The nanobody covers a largely helical surface of an HD domain-containing protein from Dictyobacter kobayashii, formed by the helices near the N-terminus, a short loop and two segments from later in the chain.

Target sequence: MPPLSTADYNEVKSWLPAQAYALFRTMTVADQQHSLRVCRGLQERGCREPDMLAAALLHDVGKAEGRVPFWTRPTIVLGKRLTPALLQSSVLPPEQIEGSQCARWRRSLSYAWYHAEVGALLAAAAGLSERSVLYIRTHHQPHGPAAELHQVDEVS

Starting nanobody: QVQLVESGGGSVQAGGSLRLSCAASGYTFNDDVMAWFRQAPGKGDERVAVIAPGFGFANYADSVKGRFTISQDNAKNTVYLQMNSLKPEDTALYYCASEDLDDPDPNYYNWGQGTQVTVSS

Residues are numbered sequentially along each chain, not by an antibody scheme. Every structure and binding outcome here comes from computation, and none is a measurement. Each trial edits the best nanobody so far, the incumbent, and is compared with it.

My read on the first trial, Phe57Asp in CDR2, is a large predicted loss in affinity. The phenylalanine lies against target Thr26, Ala64, Val68, Pro69 and Leu122, and with aspartate the complex cannot be placed reliably. A small, charged group is presumably a poor fit for such a greasy patch.

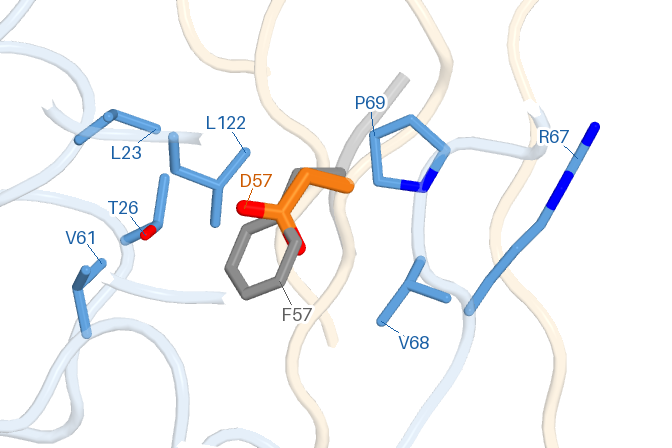
Phe57Asp overlaid on the earlier pose near target Thr26, Val68, Pro69 and Leu122, with the old side chain gray, the new one orange and target residues blue. These views use one predicted model apiece and draw its polar contacts as dashes; some don't hold up in repeat predictions, and the text doesn't count them.

The binder with Phe57His is a stronger predicted hit and becomes the incumbent. Histidine keeps target Thr26 and Leu122, gives up Ala64, Val68 and Pro69, and picks up Leu23, while binder Glu99 stops packing against target Arg25. A smaller, more polar ring may simply sit better against the helix carrying Leu23 and Thr26.

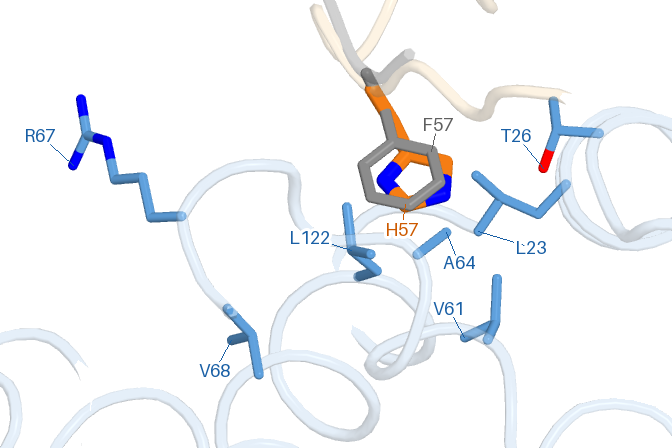
Phe57His with target Leu23, Thr26, Ala64 and Leu122.

Following Phe55Asn, also in CDR2, predicted binding falls sharply. The phenylalanine covers target Gln19, Leu23, Ala125 and Ala126, whereas asparagine yields no dependable model of the complex. A short amide probably cannot bury this mostly nonpolar surface.

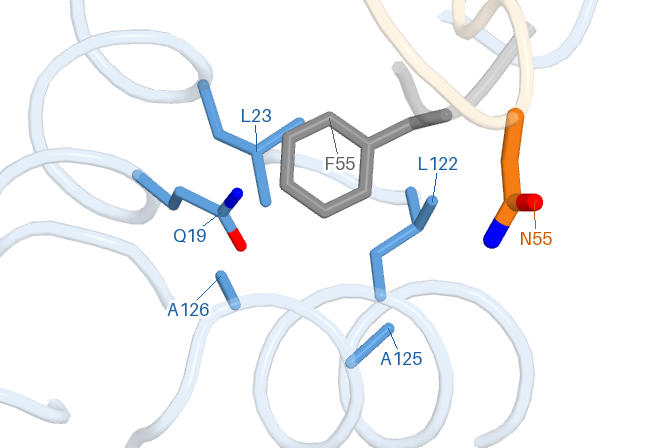
Phe55Asn overlaid on the earlier pose near target Gln19, Leu23, Ala125 and Ala126.

I read Phe55Ala as a large loss in expected affinity. Alanine makes no lasting contact with the target, and the nanobody shifts position. Since a small nonpolar residue fares badly as well, the bulk of the ring seems to matter.

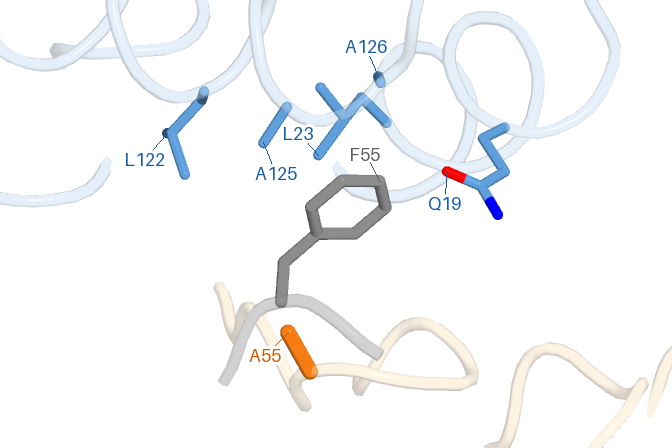
Phe55Ala with target Gln19, Leu23, Ala125 and Ala126.

With Leu101Ile in CDR3, the binder is a comparable predicted hit, and leucine stays. Both isomers rest on target Tyr21 and Ala22. Isoleucine adds Ala18 but loses the backbone hydrogen bond to Lys13, while binder Asn107 gains a hydrogen bond to target Thr6. These changes may roughly cancel.

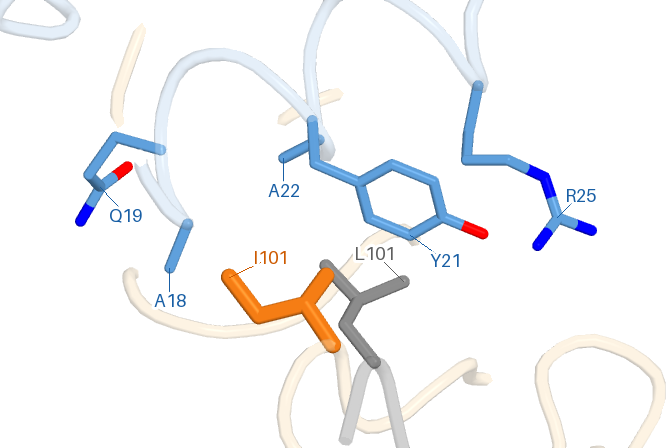
Leu101Ile with target Ala18, Tyr21 and Ala22.

After Val33Trp in CDR1, computed binding is greatly reduced. Valine sits against target Ala22, and tryptophan leaves the binding mode uncertain. The likely explanation is that the nanobody lies too close to this helix to admit an indole.

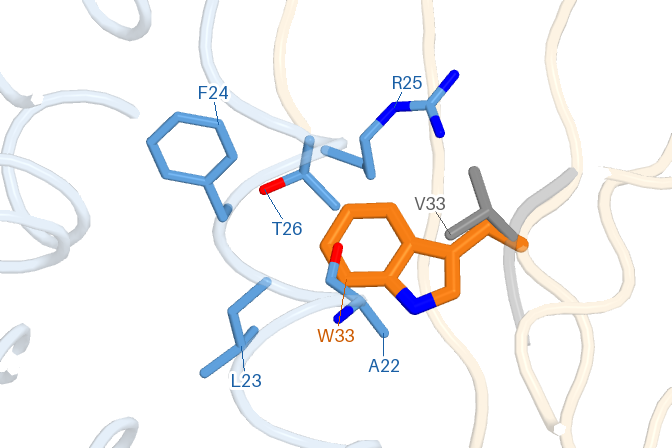
Val33Trp overlaid on the earlier pose near target Ala22, Arg25 and Thr26.

For Asn59Arg in CDR2, my read is a steep drop in predicted affinity. Asparagine hydrogen-bonds to the backbone of target Thr26 and touches Ala64, while arginine gives no trustworthy pose. I suspect the long, charged side chain overshoots a spot that a short amide reaches neatly.

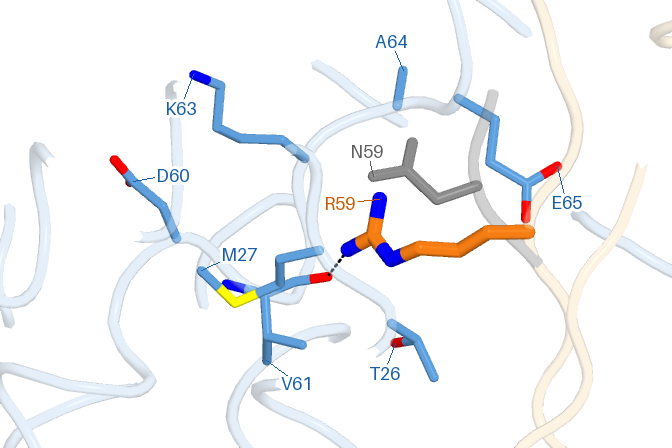
Asn59Arg with target Thr26, Ala64 and Glu65.

The binder carrying Asn107Gly in CDR3 is predicted to be a stronger hit and takes over as incumbent. Asparagine had no persistent contact by this stage, and glycine only grazes target Tyr21 and Arg25, so the effect looks indirect. Binder Val33 now meets target Arg25, binder Glu99 hydrogen-bonds to target Tyr21, and binder Pro106 gains contact with target Asn10. Backbone hydrogen bonds from binder Leu101 to target Lys13 and from binder Pro106 to target Arg25 are lost. Glycine's small size and flexibility may let the loop settle differently.

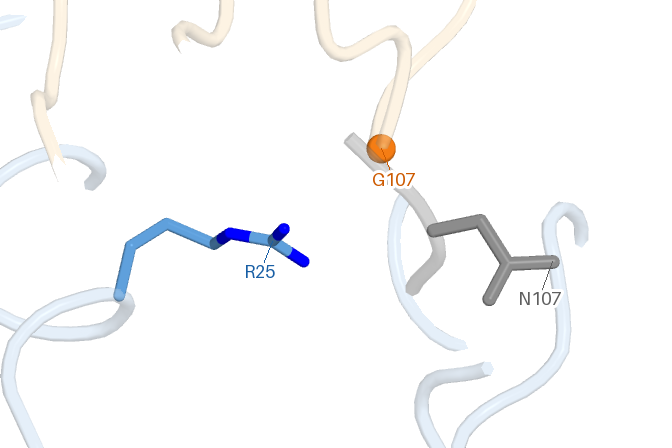
Asn107Gly near target Arg25, with the old binder overlaid on the new pose.

Following His57Met, modelled binding is much weaker. Methionine still touches target Leu23 and Leu122 but loses Thr26. Hydrophobicity alone is apparently insufficient, and the flat ring shared by histidine and phenylalanine may be what engages the threonine.

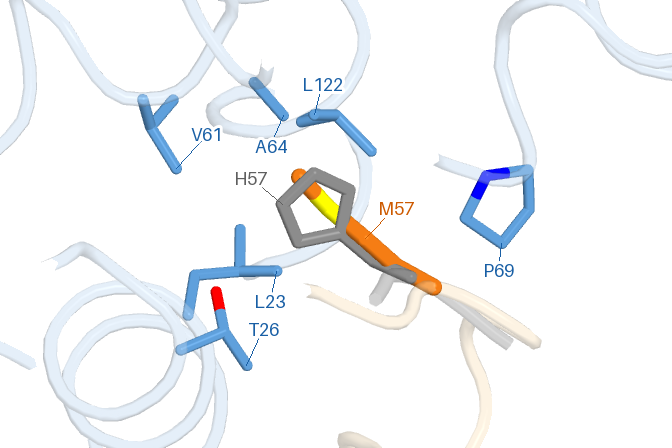
His57Met with target Leu23, Thr26 and Leu122.

My read on Leu101Val is a gain in predicted affinity, and the edit is carried forward. Valine keeps target Tyr21 and Ala22, adds Ala18, and restores the backbone hydrogen bond to Lys13. Isoleucine also reached Ala18, but without that bond, so the shorter valine may let side chain and backbone engage together. The comparison is imperfect because isoleucine was tried before Gly107 was present.

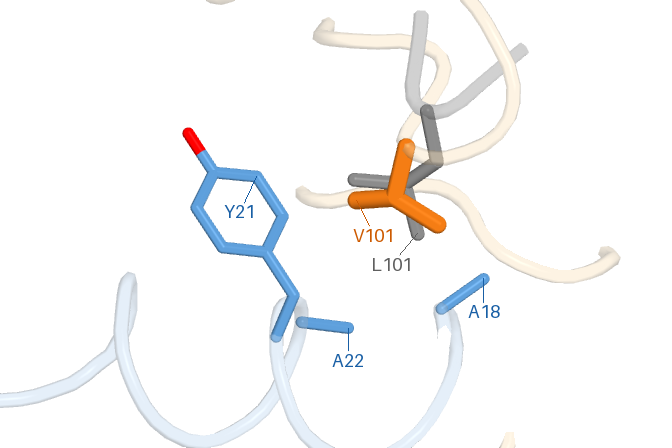
Leu101Val with target Ala18, Tyr21 and Ala22.

With Pro104Asp in CDR3, the binder is a similar predicted hit, so the incumbent stands. Proline and aspartate both merely brush target Asn10 and Lys13. The new carboxylate forms no salt bridge with the lysine, which suggests a peripheral position.

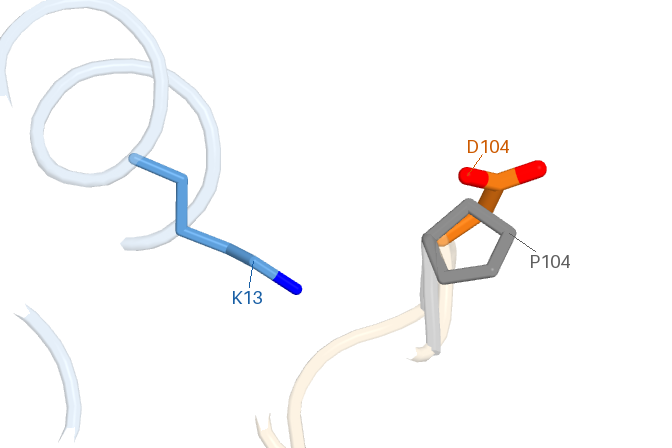
Pro104Asp near target Lys13.

After Asp103Ala, next door, expected binding is essentially unaltered, and aspartate is retained. This residue hydrogen-bonds to target Lys13 through its backbone, which alanine does equally well. Binder Val101 loses its own bond to that lysine at no evident cost, so that bond is unlikely to be the whole explanation for valine's advantage.

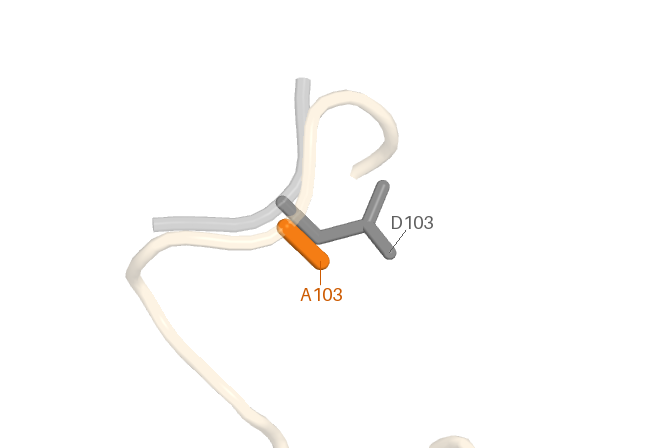
Asp103Ala, with no target residue near enough to draw.

I read Pro106Glu in CDR3 as a major loss in predicted affinity. Proline rests on target Thr6, Tyr9 and Asn10, and glutamate trades Asn10 for Lys13. Binder Phe55 loses target Gln19 and binder Val101 loses its bond to Lys13, although binder Pro53 and Glu99 gain packing against target Ala22 and Arg25, respectively. Proline's rigid, nonpolar ring probably both fits this helix and holds the loop in shape.

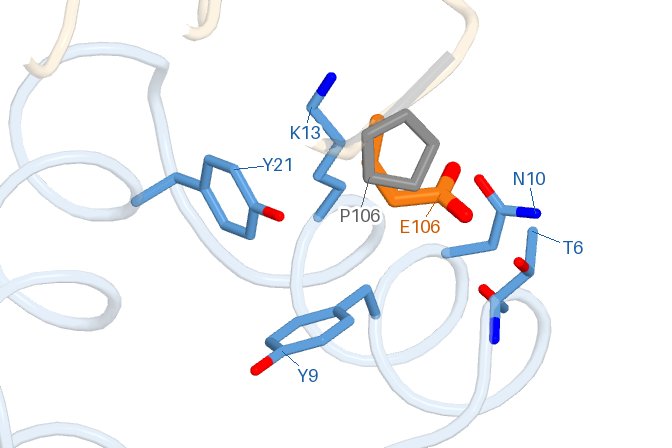
Pro106Glu with target Thr6, Tyr9, Asn10 and Lys13.

The binder with His57Glu is a far weaker predicted hit. Histidine's seat on target Leu23, Thr26 and Leu122 gives way to an unreliable pose. As with aspartate, a ring is lost and a charge is brought to a largely nonpolar patch, and both probably hurt.

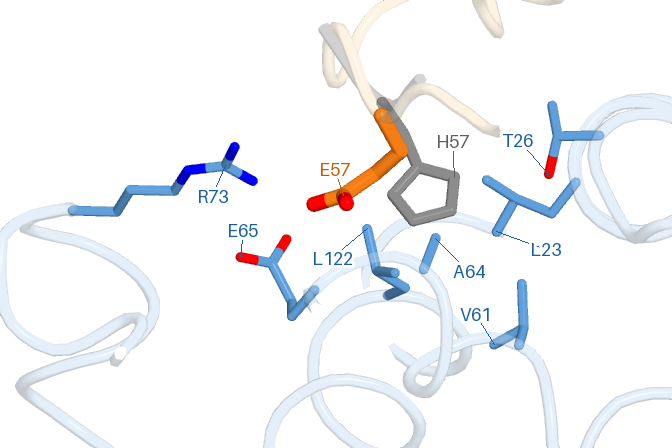
His57Glu overlaid on the earlier pose near target Leu23, Thr26 and Leu122.

Following Gly107Tyr, predicted binding drops steeply. Glycine only skims target Arg25, yet tyrosine leaves no convincing complex. A large ring may crowd the interface or deny the loop a conformation that glycine allows.

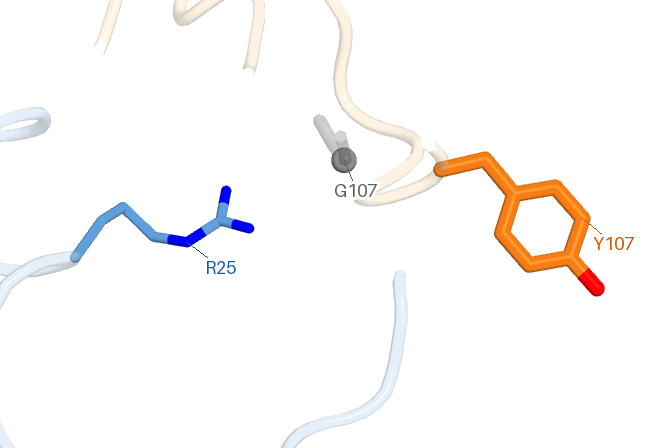
Gly107Tyr near target Arg25.

For Val50Trp in CDR2, my read is a severe loss in computed affinity. Valine lies against target Thr26, and with tryptophan the nanobody finds no well-defined position. As at binder position 33, there seems to be little spare room beside this helix.

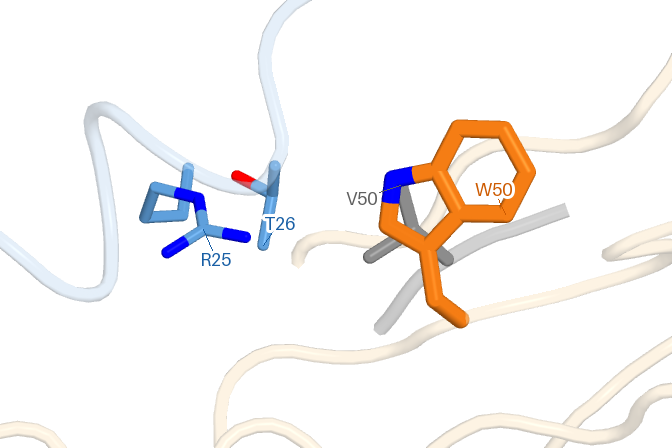
Val50Trp with target Arg25 and Thr26.

The best design overall carries Phe57His, Leu101Val and Asn107Gly. It is predicted to bind far better than the starting nanobody, with a confidently modelled interface.

Final nanobody: QVQLVESGGGSVQAGGSLRLSCAASGYTFNDDVMAWFRQAPGKGDERVAVIAPGFGHANYADSVKGRFTISQDNAKNTVYLQMNSLKPEDTALYYCASEDVDDPDPGYYNWGQGTQVTVSS

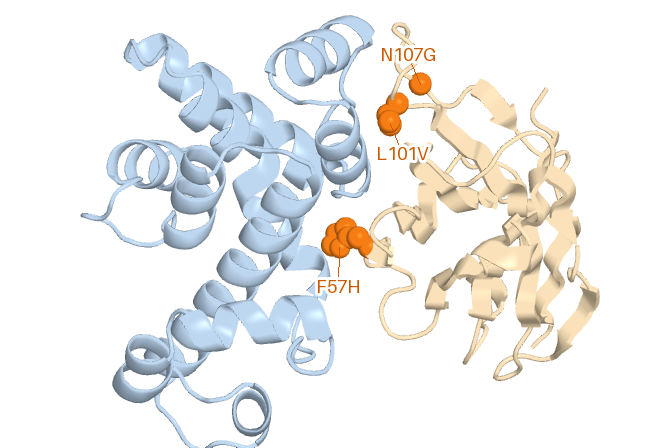
The final complex, with the target pale blue, the binder pale orange and the side chains that differ from the start as orange spheres.

The predictions favor a binder that fits closely along the target helix running from Ala18 to Thr26. In CDR2, that means a large hydrophobic ring at binder position 55, over target Leu23, Ala125 and Ala126, and a ring at 57, preferably histidine, against target Leu23, Thr26 and Leu122. Compact valines suit binder positions 33, 50 and 101, and the short amide of binder Asn59 suits the backbone of target Thr26. In CDR3, proline at 106 rests on the target's first helix and glycine is preferred at 107, while 103 and 104 tolerated the substitutions tried.

The final model also has binder Arg47 hydrogen-bonding to the target backbone from Arg25 to Met27, binder Glu99 pairing with target Arg25 and Tyr21, and binder Asp31 bonding to target Gln19, though no trial tests these residues. The changes the predictions disfavor are bulky aromatics at binder positions 33, 50 and 107, arginine at 59, acids at 57 and 106, and loss of the ring at either 55 or 57.